Client: Which surface of the target does the binder cover?

Consultant: A patch of strands, with adjoining loops and helices, on a hemin transport protein from Rhodanobacteraceae. The structures and binding changes discussed here are computed, not measured.

Client: The target sequence is: MFGWLTCFGVPSRARSTAITTRWLALAPSGLFEGLGQLGGVLYLAASHPMDGDPDAPRGCIVEAAELAPLLATRHVGLTCAVTAEGPREWIDCVSGEGRIVARIYLLPDTDYLAWDRLFADALPSAPPDHRRPERMWLRACRARVVSFTRRQWAGLTVLGIGDAPISSLGLGVARDIAVSESIGIAA

The starting 68-residue minibinder is: SEKEAKKRIFRRMMYQFIKNSPDMSDEEFEKLAELFADMAPEFGLTREDLEEMRKEFRERREEMKRRR

Predicted starting complex, target first:
Amino acid sequence: MFGWLTCFGVPSRARSTAITTRWLALAPSGLFEGLGQLGGVLYLAASHPMDGDPDAPRGCIVEAAELAPLLATRHVGLTCAVTAEGPREWIDCVSGEGRIVARIYLLPDTDYLAWDRLFADALPSAPPDHRRPERMWLRACRARVVSFTRRQWAGLTVLGIGDAPISSLGLGVARDIAVSESIGIAA
Amino acid sequence: SEKEAKKRIFRRMMYQFIKNSPDMSDEEFEKLAELFADMAPEFGLTREDLEEMRKEFRERREEMKRRR
Repeated sequence: MFGWLTCFGVPSRARSTAITTRWLALAPSGLFEGLGQLGGVLYLAASHPMDGDPDAPRGCIVEAAELAPLLATRHVGLTCAVTAEGPREWIDCVSGEGRIVARIYLLPDTDYLAWDRLFADALPSAPPDHRRPERMWLRACRARVVSFTRRQWAGLTVLGIGDAPISSLGLGVARDIAVSESIGIAA
Repeated sequence: SEKEAKKRIFRRMMYQFIKNSPDMSDEEFEKLAELFADMAPEFGLTREDLEEMRKEFRERREEMKRRR
């Protein structure tokens, strides 16, 4: 969907921007498969535990607590935007209740071919929440440059975090993103 | 180089907008192209780079419209 974006986070007057998003329905297993191929990305996770009992995905676990919000994913939004700081692309991971649980940004160091192949088998979906735009704001306390890892163990798909070497350009972009999200970058 | 990486990022963004917004009107496309032109100096693009890219983007958009 093409549109003009006036702000990120709190409504305010902003320079003209442009944004396009496509929405896909998928389960955490499909998300994990895609994430494990990307190389270095900027990961922002929701700072609050999810309300209620999320349907635990069958056969998926995470190796770090900061990855747990991804288990609630039922939709993703793939967004390209022109912002005041330059072009951005990201994935919104969204629960079945329409809340953003995580956001993952493309960096210059990301494997662009893998990014372009993300979720090729996922079905298009309507935007996940038709009610209130404020639920599309991520409430995170940290952004972290990571490289996701994916492996099989005892019949389970396991998502983890590996080393993410990053160029000076990539670090600069990650810092600009963190400023625009009003959060700090974790070491 | 960092300059070439910035050019690739800039070019990629325009292609993603064309791909993801097939219903964009001609007027909306020209406004988008103008927005990208305003950003180009920050990415080290010359006027010649921009003109070449705008021609390429129009051709790509017309191909997408023919496929509909």

The first trial changes binder phenylalanine 17 to methionine, in helix 1. What happens?

Consultant: The starting design has no reliable pose, so Phe17 has no assignable contacts. The edit is predicted to boost binding and enters the parent sequence, the best design so far. Met17 lies against target Ala18, Ile19, Cys80 and Ala81, where a flexible, nonpolar chain probably fits more easily than a ring.

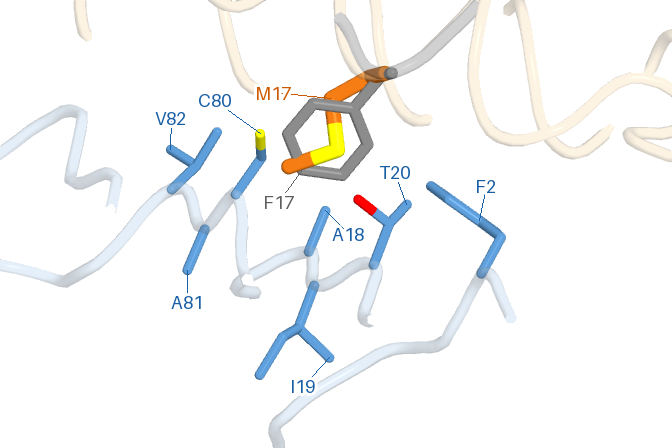
Phenylalanine 17 to methionine near target Ala18, Ile19, Cys80 and Ala81, with the old side chain gray, the new orange and target residues blue. Only one of the repeated predictions is pictured each time, with dashes for its possible hydrogen bonds; the text goes by what most predictions agree on, which may be fewer bonds.

Client: What about leucine 32 to tyrosine, in helix 2?

Consultant: Leu32 only grazes target Phe2, Trp4 and Ala18. The variant comes out far behind in the prediction, with no dependable pose. The ring may be too bulky here.

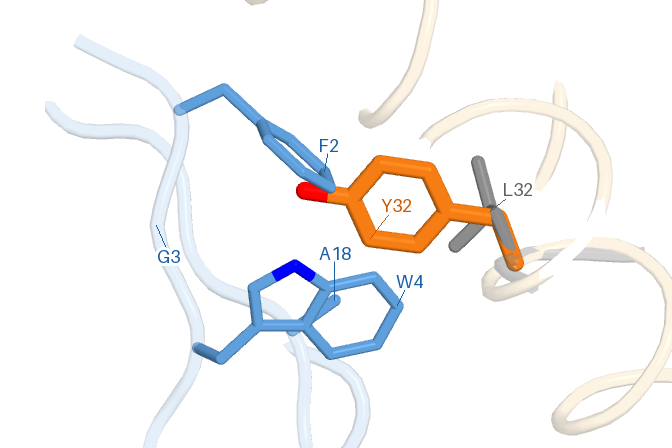
Leucine 32 to tyrosine, overlaid on the earlier pose near target Phe2, Trp4 and Ala18.

Client: And lysine 6 to alanine, isoleucine 9 to tyrosine and methionine 13 to asparagine together?

Consultant: In helix 1, Lys6 touches target Leu169, Ile9 meets Pro87 and Pro108, and Met13 covers Cys80 to Val82 and Pro87 to Glu89. The trio is predicted to boost binding greatly, and all join the parent sequence.

Ala6 just brushes Leu169. Tyr9 hydrogen-bonds to the target's Pro87 backbone and nestles among Pro87, Leu106, Leu107, Pro108 and Val173. Asn13 hydrogen-bonds to the backbone of target Ala81 and Arg88. Binder Phe10 also gains Pro87, while Met17 and Leu32 gain Val82. The backbone bonds plausibly anchor the helix, though no single edit can take the credit.

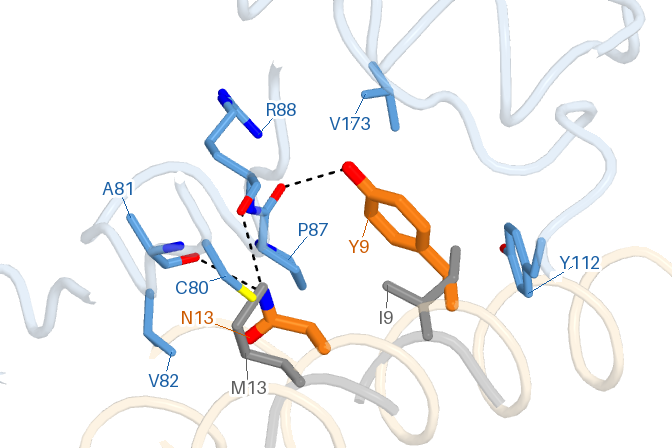
Isoleucine 9 to tyrosine and methionine 13 to asparagine near target Ala81, Pro87, Arg88 and Val173.

Client: How does tyrosine 9 to methionine fare?

Consultant: Tyr9 supplies that Pro87 bond and broad packing. Replacing it is predicted to diminish binding. Met9 keeps only target Pro87 and Pro108, suggesting that the ring's reach and its hydroxyl are useful.

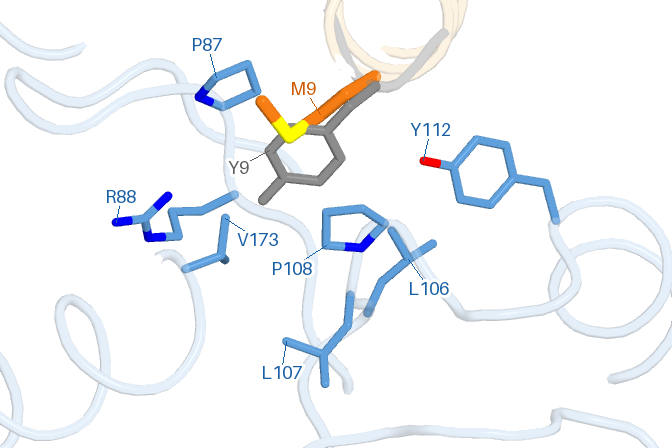
Tyrosine 9 to methionine near target Pro87, Leu106, Pro108 and Val173.

Client: And tyrosine 15 to phenylalanine?

Consultant: Tyr15, in helix 1, has no lasting target contact. Predicted binding is about unchanged, so the parent sequence stays. Phe15 makes none either, so the hydroxyl seems dispensable.

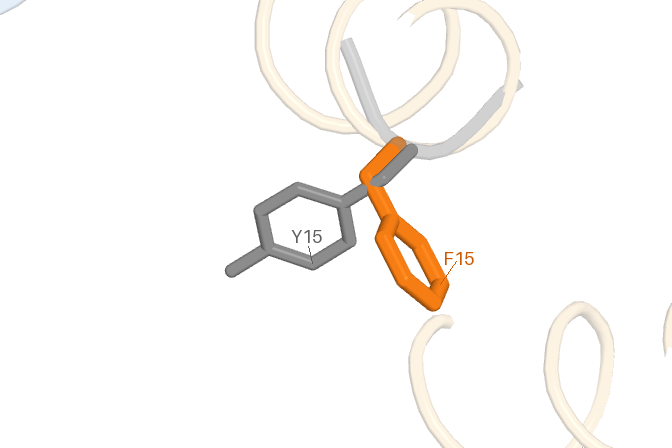
Tyrosine 15 to phenylalanine, with no target residue close enough to draw.

Client: What of alanine 5 to glutamine, tyrosine 9 to arginine and arginine 12 to histidine?

Consultant: Ala5 skims target Leu169, and Tyr9 fills its nonpolar niche. Arg12 forms salt bridges with target Glu89 and Asp116 and leans on Tyr112. This combination falls far behind in the prediction and has no reliable pose. Charge in the niche or lost salt bridges could be responsible, but the edits cannot be separated.

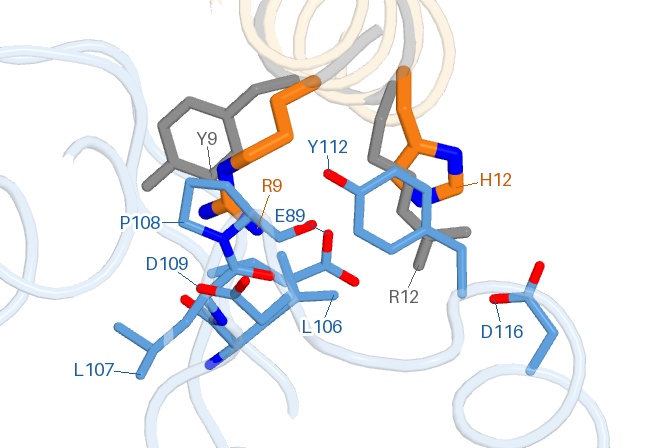
Tyrosine 9 to arginine and arginine 12 to histidine, overlaid on the earlier pose near target Glu89, Pro108, Tyr112 and Asp116.

Client: How about asparagine 13 to tyrosine?

Consultant: Asn13 bonds to the backbone of target Ala81 and Arg88. The edit is predicted to diminish binding sharply. Tyr13 retains a bond to Arg88 but none to Ala81, and binder Met17 loses target Phe2 and Thr20. Despite new contacts elsewhere, the ring probably crowds a space that suits a small amide.

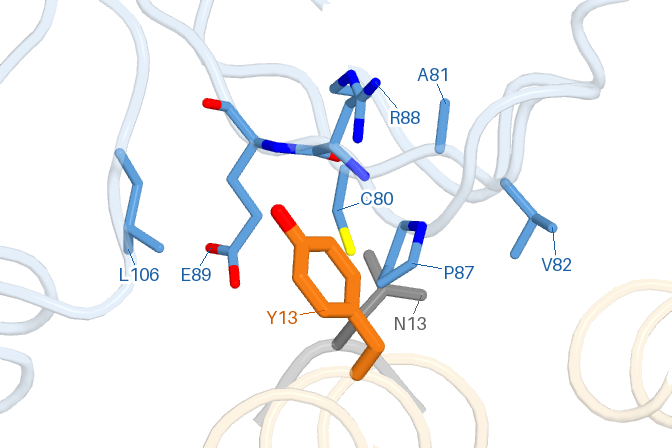
Asparagine 13 to tyrosine near target Cys80, Ala81, Pro87 and Arg88.

Client: And alanine 5 to serine?

Consultant: Ala5 makes only glancing contact with target Leu169. The prediction comes out roughly level, leaving the parent sequence as it is. Ser5 is similarly peripheral, so either small residue appears acceptable.

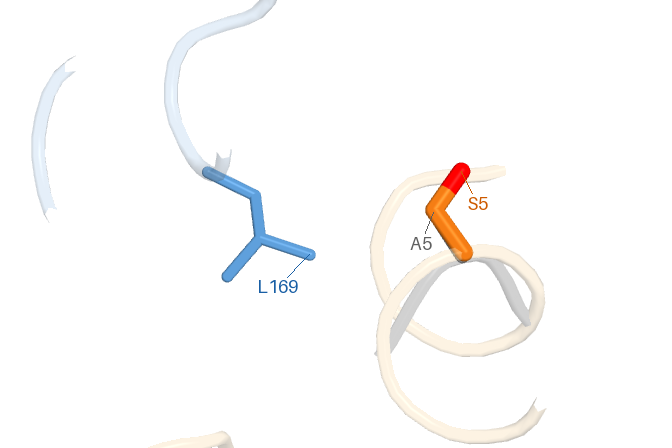
Alanine 5 to serine beside target Leu169.

Client: What does methionine 17 to tyrosine do?

Consultant: Met17 now rests on target Phe2, Ala18, Ile19, Thr20, Cys80 and Val82. Tyrosine comes out far behind in the prediction. It keeps only Ala18, Thr20 and Cys80, binder Asn13 loses its Ala81 bond, and binder Ser21 and Met24 leave Phe2. As with phenylalanine, a rigid ring seems to fit poorly.

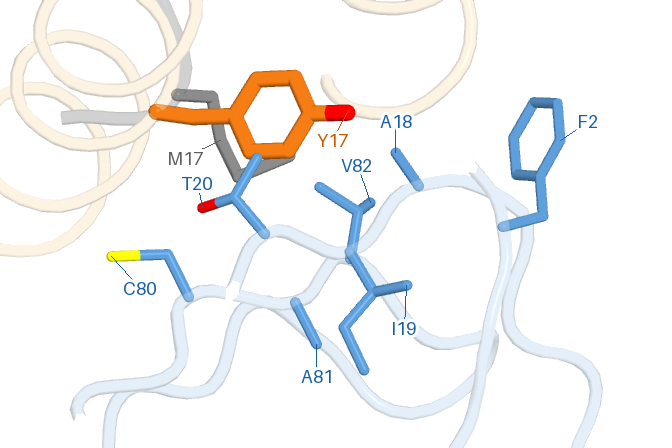
Methionine 17 to tyrosine near target Phe2, Ala18, Thr20 and Cys80.

Client: And arginine 12 to isoleucine, leucine 35 to alanine and methionine 39 to serine?

Consultant: Arg12 holds its salt bridges. In helix 2, Leu35 touches target Trp4 and Val82, and Met39 touches Val82, Gly86 and Pro87. Together the edits are predicted to diminish binding severely, leaving no trustworthy pose. Lost charge pairing and lost hydrophobic bulk may both contribute.

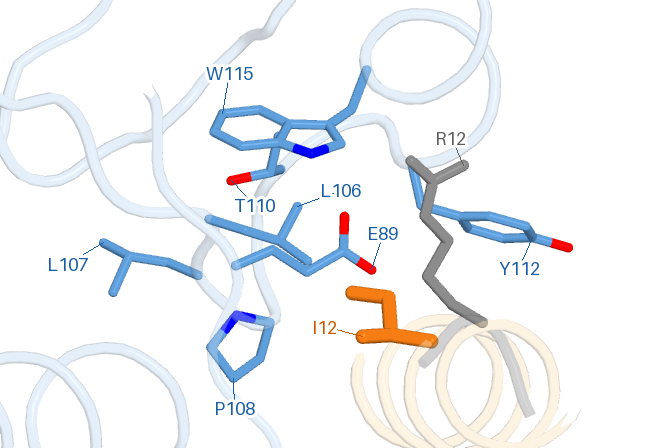
Arginine 12 to isoleucine near target Glu89, Tyr112 and Trp115.

Client: What about leucine 32 to arginine?

Consultant: Leu32 now sits against target Val82. The prediction puts arginine far behind. Arg32 hydrogen-bonds to the target's Thr83 backbone, but the binder shifts and its Tyr9 loses Pro87. A long, charged chain apparently cannot replace the nonpolar contact.

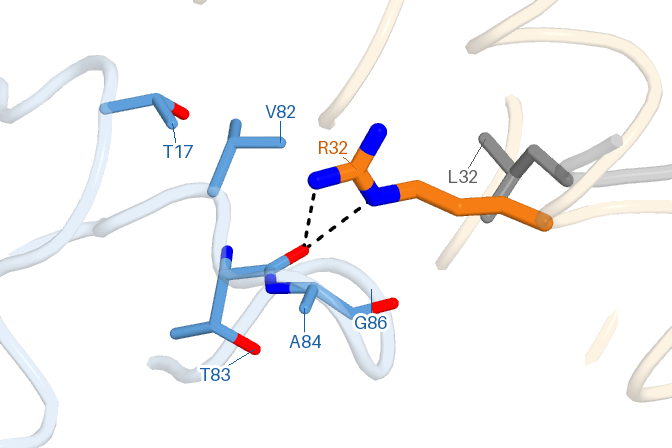
Leucine 32 to arginine near target Val82 and Thr83, with the old binder overlaid on the new pose.

Client: And tyrosine 9 to glutamate?

Consultant: Tyr9 spans target Pro87, Leu106 to Pro108 and Val173. This edit is predicted to diminish binding greatly, and no convincing pose remains. Burying a carboxylate among nonpolar residues is probably costly.

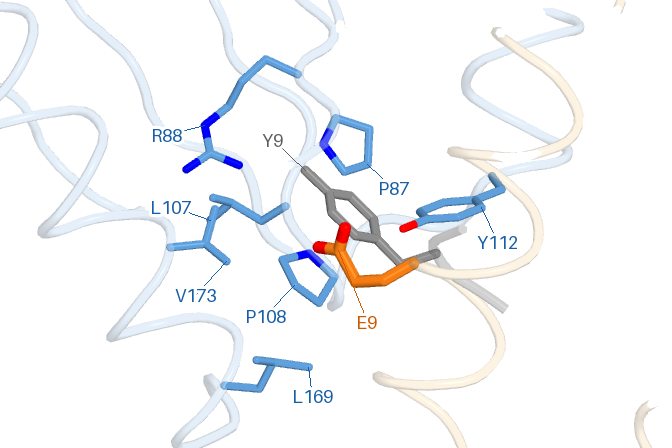
Tyrosine 9 to glutamate near target Pro87, Leu107, Pro108 and Val173.

Client: How does leucine 32 to alanine turn out?

Consultant: Leu32's partner is again target Val82. Alanine lands far behind in the prediction. It has no stable target contact, the binder shifts, and its Tyr9 again loses Pro87. With tyrosine and arginine also trailing, a medium-sized hydrophobic side chain seems to hold the pose.

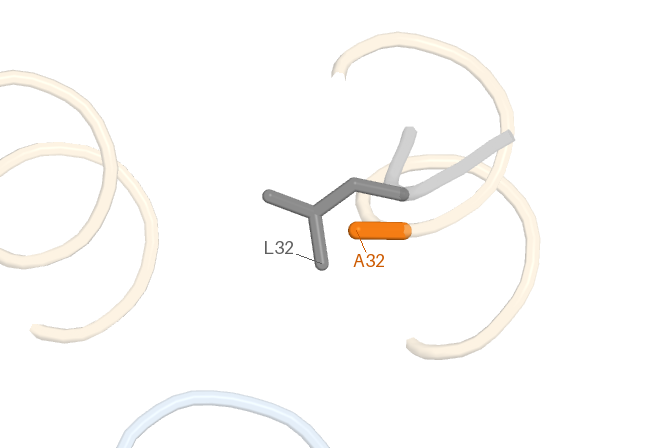
Leucine 32 to alanine, with the old binder overlaid on the new pose and no target residue close enough to draw.

Client: And arginine 8 to glycine?

Consultant: Arg8, in helix 1, hardly reaches target Tyr112. Predicted binding holds about steady, and the edit is not kept. Gly8 is equally marginal, so this side chain likely contributes little.

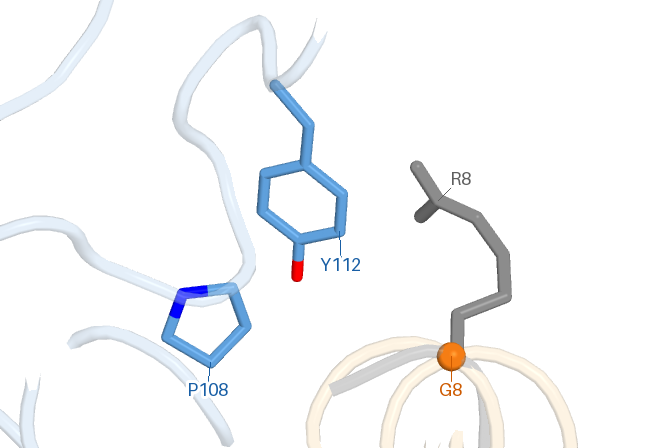
Arginine 8 to glycine near target Pro108 and Tyr112.

Client: What about glutamine 16 to arginine?

Consultant: Gln16, also in helix 1, contacts target Cys80. Arginine comes out ahead in the prediction and joins the parent sequence. Arg16 keeps Cys80 but approaches the like-charged target Arg22, so the contacts do not explain the gain.

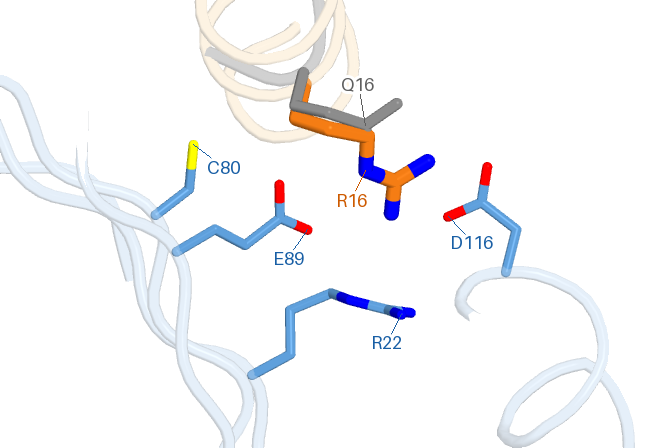
Glutamine 16 to arginine near target Arg22, Cys80, Glu89 and Asp116.

Client: Which design is best overall?

Consultant: That one, which carries Ala6, Tyr9, Asn13, Arg16 and Met17. It comes out far ahead of the start in the prediction, with a confidently modelled interface. Its sequence is: SEKEAAKRYFRRNMYRMIKNSPDMSDEEFEKLAELFADMAPEFGLTREDLEEMRKEFRERREEMKRRR

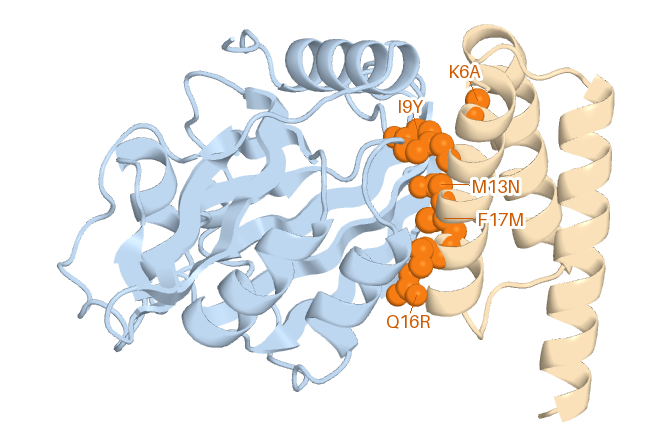
The final complex, with the target pale blue, the binder pale orange and side chains differing from the start as orange spheres.

Client: So what does this target want from a binder?

Consultant: On helix 1, the predictions favor Tyr9 packing and hydrogen-bonding at target Pro87, a small amide at 13 for the backbone of target Ala81 and Arg88, flexible methionine at 17, and arginine at 16. Binder Arg12 pairs with target Glu89 and Asp116, though it is never edited alone.

On helix 2, they favor leucine at 32, while hydrophobic Leu35, Phe36, Met39 and Phe43 cover the target's Trp4, Val82, Gly86 and Pro87. Binder positions 5, 8 and 15 tolerate the single edits tried. The predictions argue against charge at 9, aromatic rings at 13 and 17, and tiny, bulky or charged side chains at 32.